Nanobody mutations against a DUF5615 domain-containing protein

The target is a DUF5615 domain-containing protein from Bacteroidota, and the binder is a 119-residue nanobody. Every structure and outcome here is a computer prediction, untested by experiment.

Target sequence: MKILLDENLPKQLKIDFGTDYYVKTVRDMDWLGKKNGELLGLIVFNGFDYFITIDKNLRHQQNLDRIELKIFLLLAVNNRRESLQVLVDKIKNKIKEGNLQKINEIS

Starting nanobody: QVQLVESGGGLVQAGGSLRLSCAASGSIFSIDLMGWYRQAPGKQRELVAAILDDGYTAYADSVKGRFTISRDNAKNTVYLQMNSLKPGDTAVYYCNLREAGPRREYNYWGQGTQVTVSS

Residues are numbered sequentially along each chain, not by an antibody scheme. In the starting design, the binder's CDR2 loop lies on a target helix: Asp53 and Asp54 form salt bridges with target Lys11, while Leu52 and Tyr56 rest against target Gln12 and Ile15. CDR1 pairs Asp32 with target Lys14, framework Tyr37 and Trp109 touch target Thr19, and the CDR3 backbone hydrogen-bonds to a target strand at Tyr22 and Lys24.

Each mutant is built on and compared with the working design, the best so far. All mutations are in the binder.

1. Problem: Would Asp32Glu, Asp54Ser and Tyr56Gly likely compromise the binder's hold on the target? Solution: Yes, severely, by prediction. The mutant cannot be placed reliably, so its contacts are unknown. Serine lacks the charge that paired with target Lys11, and glycine removes the ring covering target Gln12, Ile15 and Arg81. Either could matter. The starting design stays.

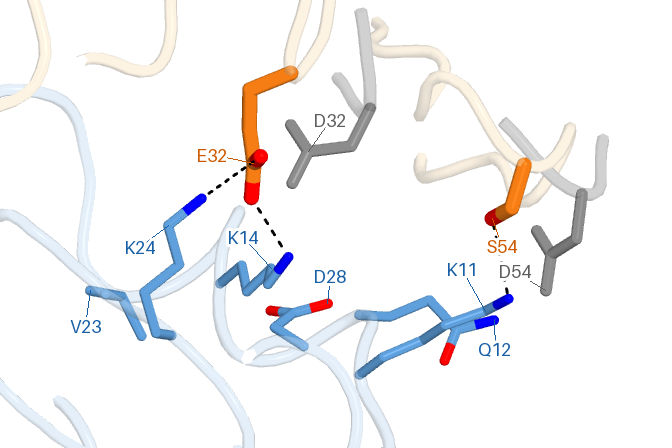
Asp32Glu and Asp54Ser near target Lys11, Lys14 and Asp28, with old side chains gray, new ones orange and target residues blue. In every panel, a dashed line is a polar contact in that particular model; the text follows the consensus of the predictions, so the two can differ.

2. Problem: Do Pro102Lys, Arg104Met and Glu105Gln make the association less stable? Solution: No, it is predicted to become far more stable. In CDR3, Lys102 gives up proline's backbone bond to target Tyr22 but still touches target Met29 and adds a salt bridge to target Asp30. Positions 104 and 105 previously made little contact. Now the Met104 backbone bonds to target Lys24, while Gln105 bonds to the backbone of target Tyr21 and Val23 and lies against Tyr22. An amide can both donate and accept hydrogen bonds, which plausibly suits an exposed strand edge. The gain belongs to the set, which becomes the working design.

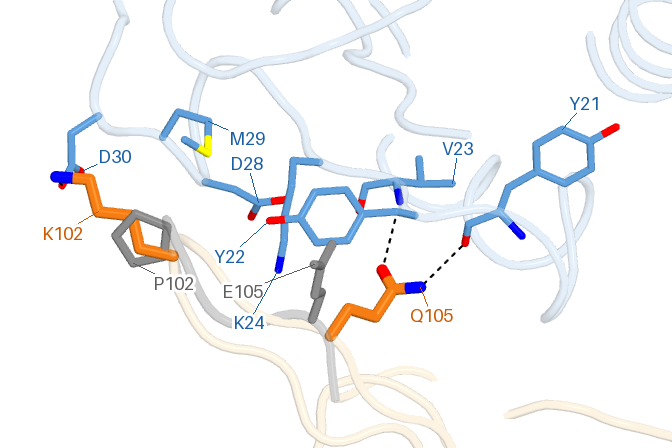
Pro102Lys and Glu105Gln with target Tyr21 through Lys24, Met29 and Asp30.

3. Problem: If Ser30Asn, Ala58Ser and Arg103His were made, would binding suffer? Solution: No, predicted binding improves. Ser58 in CDR2 keeps alanine's contact with target Ile15 and adds a hydrogen bond to target Arg81, a plausible source of the gain. His103 retains the backbone bond to target Tyr22 but loses arginine's bond to target Asn46. Position 30 in CDR1 makes no lasting contact either way. All three carry forward.

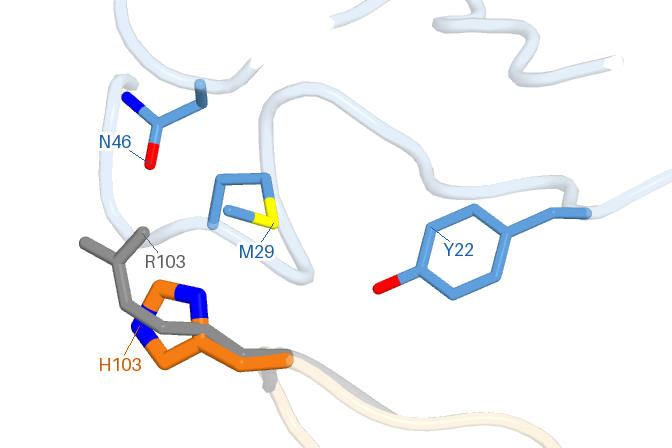
Arg103His beside target Tyr22, Met29 and Asn46.

4. Problem: Rate Lys102Arg with His103Arg as positive, negative or null for affinity. Solution: Strongly negative, as modelled. Arg102 bonds to target Tyr22 and Met29 but lacks the salt bridge to target Asp30. Arg103 only grazes the target, and binder residues 104 and 105 lose bonds to the strand. The pair seems to unsettle CDR3 and is dropped.

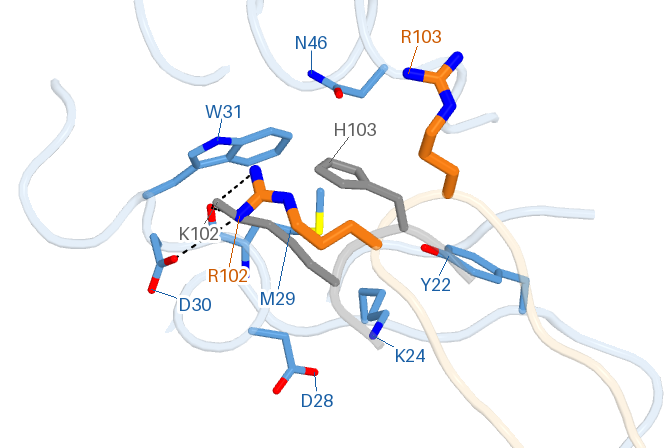
Lys102Arg and His103Arg near target Tyr22, Lys24, Met29 and Asp30.

5. Problem: Is the Asp54Trp, Ser58Ala, Gly101Met mutant better, worse or the same for binding? Solution: Much worse, by prediction, with no dependable pose. It removes a charge facing target Lys11 and the hydroxyl bonded to target Arg81. It also adds bulk where the binder's backbone meets target Lys24. These possible causes cannot be separated, and none of the mutations is kept.

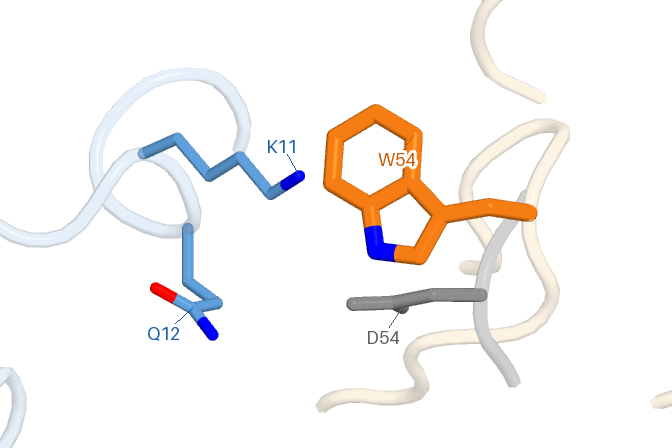
Asp54Trp beside target Lys11 and Gln12.

6. Problem: Suppose Tyr56Ser and Met104Tyr were present. Would this be a poorer binder? Solution: Yes, it is expected to be far poorer. Ser56 still touches target Gln12 but loses Ile15 and Arg81, probably for lack of the ring's reach. Tyr104 keeps the backbone bond to target Lys24 but loses the one to Tyr22. The working design stands.

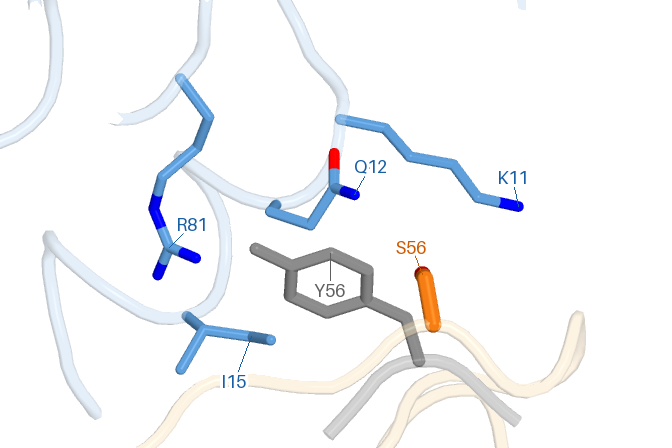
Tyr56Ser with target Gln12, Ile15 and Arg81.

7. Problem: Would Tyr56Asp, Lys102Arg and Met104Phe likely weaken the binder's hold? Solution: Yes, the predicted loss is large. Asp56 hydrogen-bonds to target Gln12 but leaves Ile15 and Arg81, and Phe104 loses the backbone bond to target Tyr22. Arg102 keeps the salt bridge to target Asp30 this time, so suspicion falls more on the other two mutations. The set is discarded.

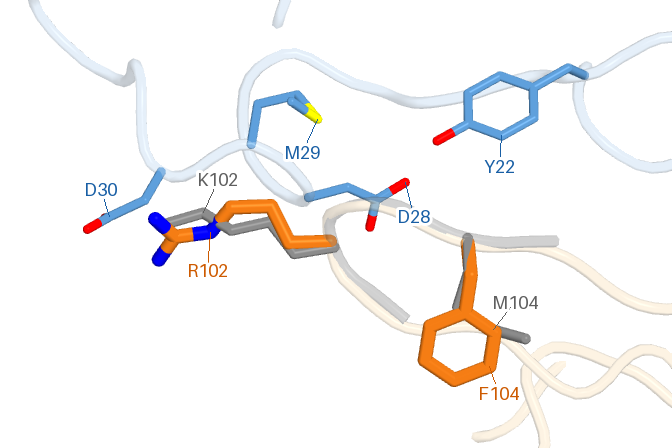
Lys102Arg and Met104Phe near target Tyr22, Met29 and Asp30.

8. Problem: Do Asp54Gln and His103Ile make the association less stable? Solution: Yes, much less stable in the model, which finds no convincing placement. Neutral glutamine cannot form a salt bridge with target Lys11, and branched isoleucine might disturb the backbone bond to target Tyr22. Neither is adopted.

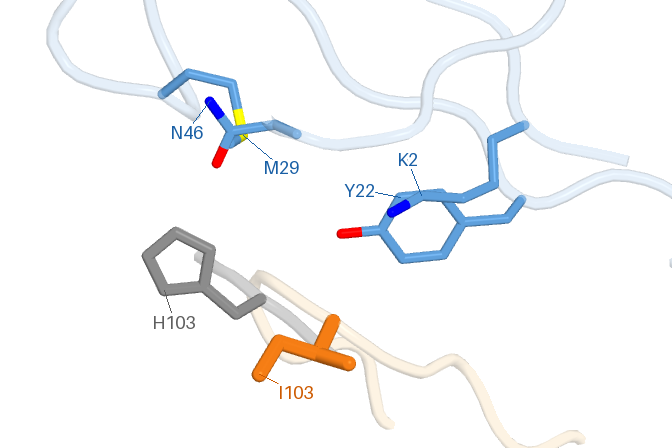
His103Ile near target Tyr22, Met29 and Asn46.

9. Problem: If Asp54Gly and Gly101Ala were made, would binding suffer? Solution: Yes, predicted binding suffers badly, and the pose is unresolved. Glycine removes the carboxylate facing target Lys11, while alanine may restrict the CDR3 backbone beside target Lys24. The working design is unchanged.

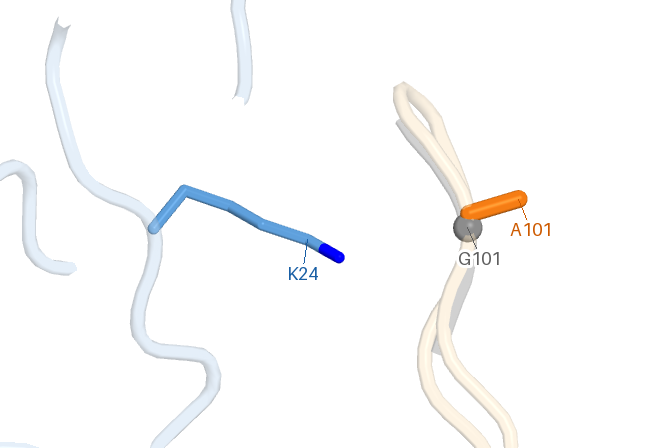
Gly101Ala beside target Lys24.

10. Problem: Rate Leu33Met, Tyr56Ser and Ser58Gly together for affinity. Solution: Negative, most likely. Met33 in CDR1 settles against target Ile15, which leucine only brushed. However, Ser56 and Gly58 lose their hydrogen bonds to target Arg81 and most of their contact with Ile15. Those losses presumably outweigh any gain, and the mutant is set aside.

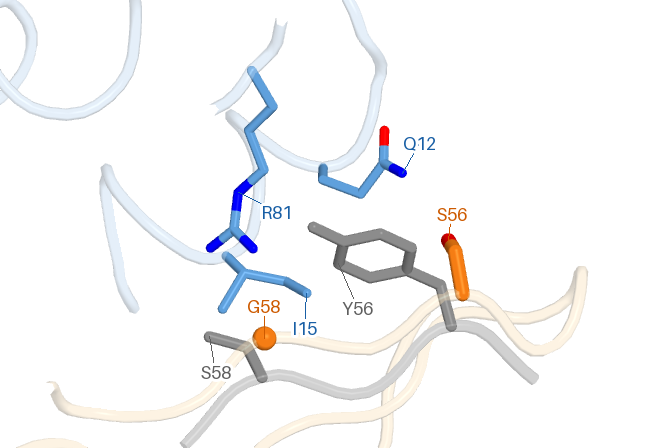
Tyr56Ser and Ser58Gly with target Gln12, Ile15 and Arg81.

11. Problem: Is the Asp54Tyr, Asn107Gly mutant better, worse or the same for binding? Solution: Far worse, as computed, with no trustworthy pose. Tyrosine cannot supply the charge for target Lys11, and glycine removes the CDR3 side chain that touched target Thr19 and bonded to its backbone. Both are dropped.

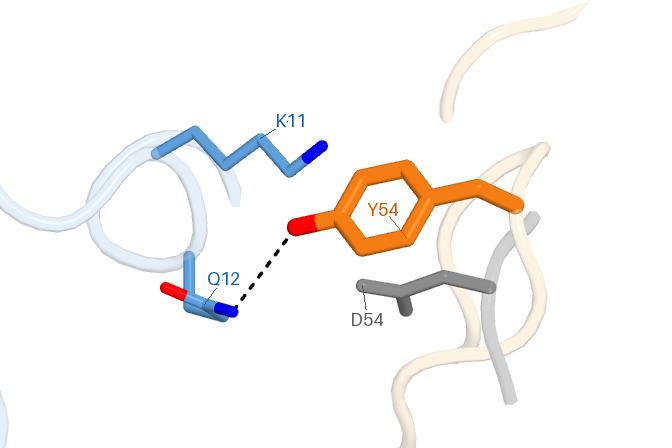
Asp54Tyr beside target Lys11 and Gln12.

12. Problem: Suppose Asp32Glu and Leu33Met were present. Would this be a poorer binder? Solution: No, a better one is predicted. Glu32 keeps the salt bridge to target Lys14 and now also lies against that residue, despite sitting near the like-charged target Asp28. Met33 contacts target Lys14 and Ile15, both barely reached by leucine. Longer, flexible side chains seem to close a gap between CDR1 and the helix. Each appeared earlier in a losing mutant, where its companions may have been responsible. The pair joins the working design.

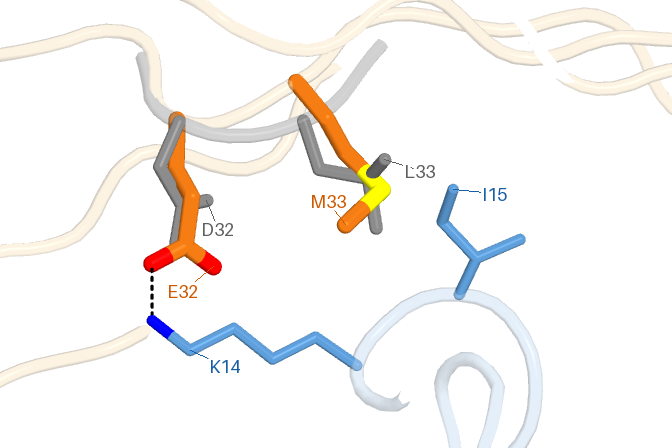
Asp32Glu and Leu33Met with target Lys14 and Ile15.

13. Problem: Would His103Arg, Met104Gly and Gln105Lys likely compromise the binder's hold? Solution: Yes, greatly, according to the prediction. Arg103 only skims target Tyr22, while Gly104 and Lys105 lose all sustained contact with the target strand. New bonds elsewhere, including one from binder Glu32 to target Lys24, apparently cannot compensate. The working design stays.

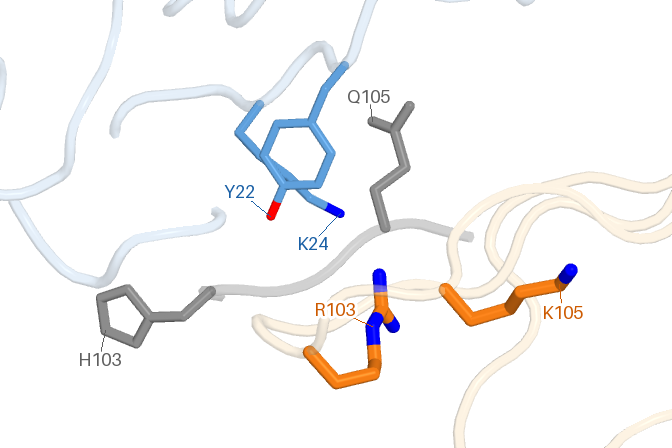
Gln105Lys and His103Arg near target Tyr22 and Lys24, with the old binder laid onto the new pose.

14. Problem: Do Asp54Thr and Asn107Val make the association less stable? Solution: Yes, computed stability falls sharply. Thr54 touches target Lys11 without a salt bridge, while Val107 preserves contact with target Thr19. Binder Glu32 and Met33 stop nestling against target Lys14, and Tyr56 leaves target Ile15, suggesting a looser fit along the helix. Neither mutation is kept.

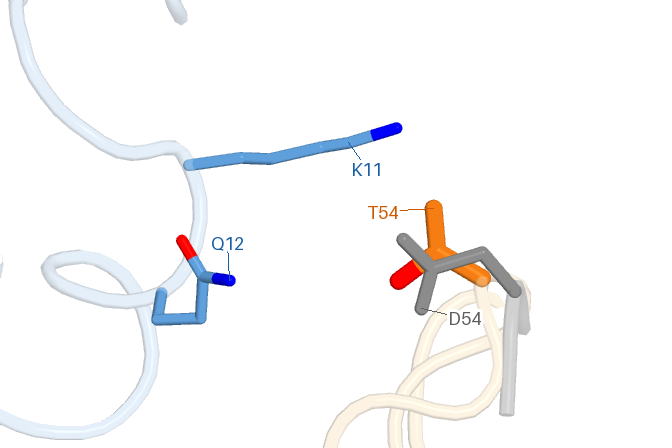
Asp54Thr beside target Lys11 and Gln12.

15. Problem: If Asp54Gln and Asn107Trp were made, would binding suffer? Solution: Yes, heavily, in the prediction. Trp107 still touches target Thr19, and Gln54 hydrogen-bonds to target Lys11, yet the same helix contacts disappear as in the previous mutant. A neutral hydrogen bond seems a poor substitute for the salt bridge, though position 107 may contribute. The pair is discarded.

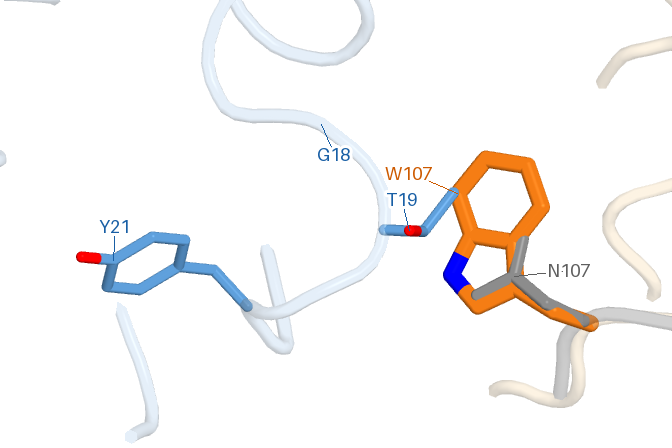
Asn107Trp with target Gly18, Thr19 and Tyr21.

16. Problem: Rate Ala50His, Ser58Thr and Arg98Leu together for affinity. Solution: Very negative, by prediction, and the binder has no settled position. Histidine and threonine may crowd CDR2 near target Ile15, while leucine cannot make the side-chain bond from CDR3 to the backbone of target Gly18. The working design stands.

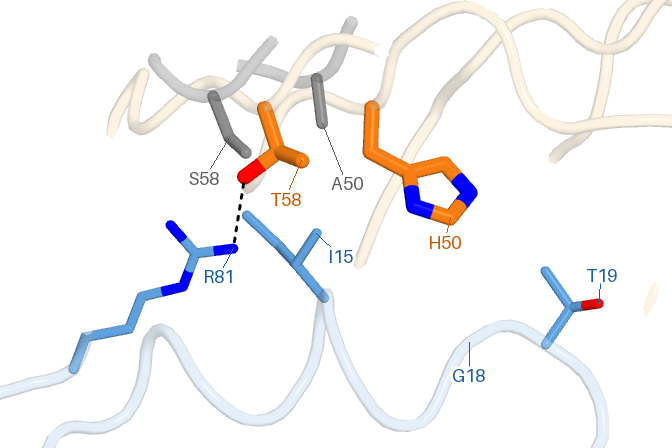
Ser58Thr and Ala50His near target Ile15, Thr19 and Arg81.

17. Problem: Is the Leu52Asn, Gln105Tyr mutant better, worse or the same for binding? Solution: Much worse, as modelled. Polar Asn52 keeps contact with target Ile15 but loses Gln12. Tyr105 lies against target Tyr22 and Lys24 and still bonds to the Val23 backbone, but not to that of Tyr21. CDR1 also loses its close fit against target Lys14. Both ends of the interface seem disturbed, and neither mutation is retained.

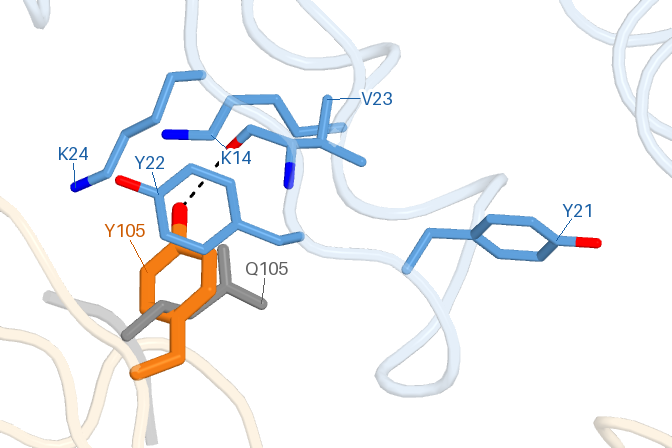
Gln105Tyr with target Tyr21, Tyr22, Val23 and Lys24.

18. Problem: Suppose Leu52Phe and Lys102Arg were present. Would this be a poorer binder? Solution: Yes, predicted binding is poorer. Phe52 trades target Gln12 for Lys11 and Lys14 while keeping Ile15, and it may displace binder Met33 from Lys14. Arg102 stays on target Met29 but loses the salt bridge to Asp30. The mutant is set aside.

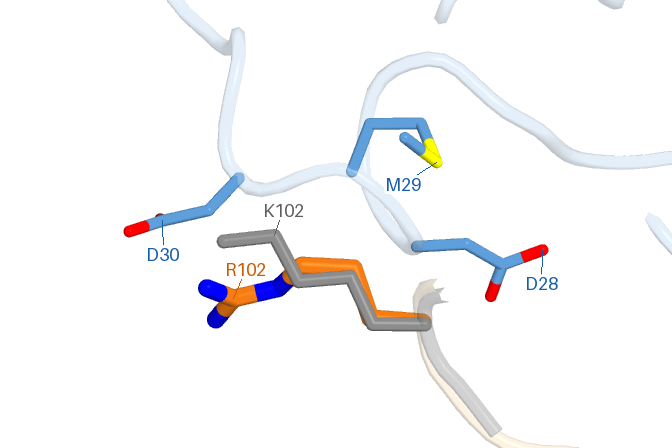
Lys102Arg beside target Asp28, Met29 and Asp30.

19. Problem: Would Ala50Pro, Asp54Glu and Ala100Arg likely compromise the binder's hold? Solution: Yes, a large loss is predicted, with no reliable pose. Glutamate preserves the charge facing target Lys11 but lengthens the side chain. Proline could distort CDR2, and arginine brings positive charge near target Lys24, so glutamate cannot be singled out. None is kept.

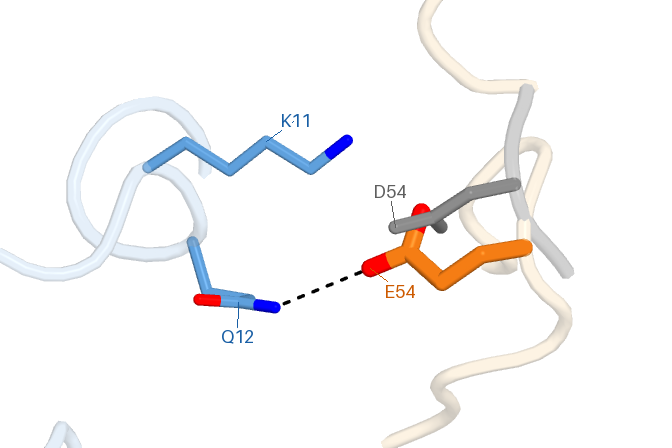
Asp54Glu beside target Lys11 and Gln12.

The best design overall is mutant 12, which carries Ser30Asn, Asp32Glu, Leu33Met, Ala58Ser, Pro102Lys, Arg103His, Arg104Met and Glu105Gln. It is predicted to bind far better than the starting design, with a confidently modelled interface.

Final nanobody: QVQLVESGGGLVQAGGSLRLSCAASGSIFNIEMMGWYRQAPGKQRELVAAILDDGYTSYADSVKGRFTISRDNAKNTVYLQMNSLKPGDTAVYYCNLREAGKHMQYNYWGQGTQVTVSS

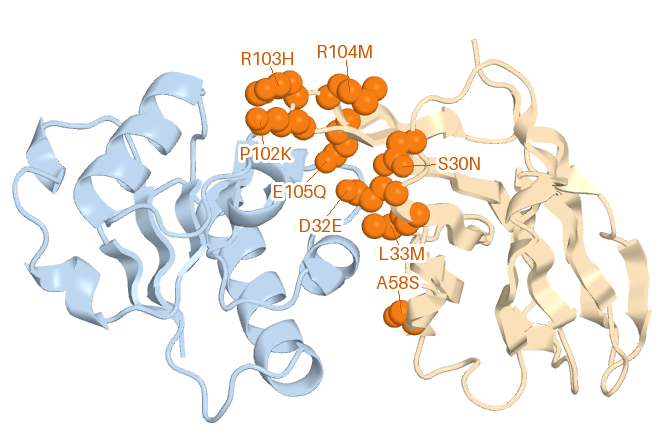
The whole final complex, with the target pale blue, the binder pale orange and side chains that differ from the start as orange spheres.

Along the target's helix, the predictions favor acidic binder residues facing the lysines: Asp53 and Asp54 for Lys11, and Glu32 for Lys14. They favor Met33, Leu52 and Tyr56 around target Ile15, with hydroxyls at binder positions 56 and 58 reaching target Arg81. Binder Tyr37, Asn107 and Trp109 cover target Thr19, and Arg98 bonds to the backbone of target Gly18. Along the strand, they favor backbone bonds from binder Gly101 and Met104, the amide of Gln105, and Lys102 paired with target Asp30.

The predictions disfavor replacing binder Asp54, shrinking Tyr56, putting arginine at 102, or exchanging Met104 or Gln105 for the residues tried. Every such mutant fares worse, but each carries other mutations too, so these cautions are patterns rather than isolated effects.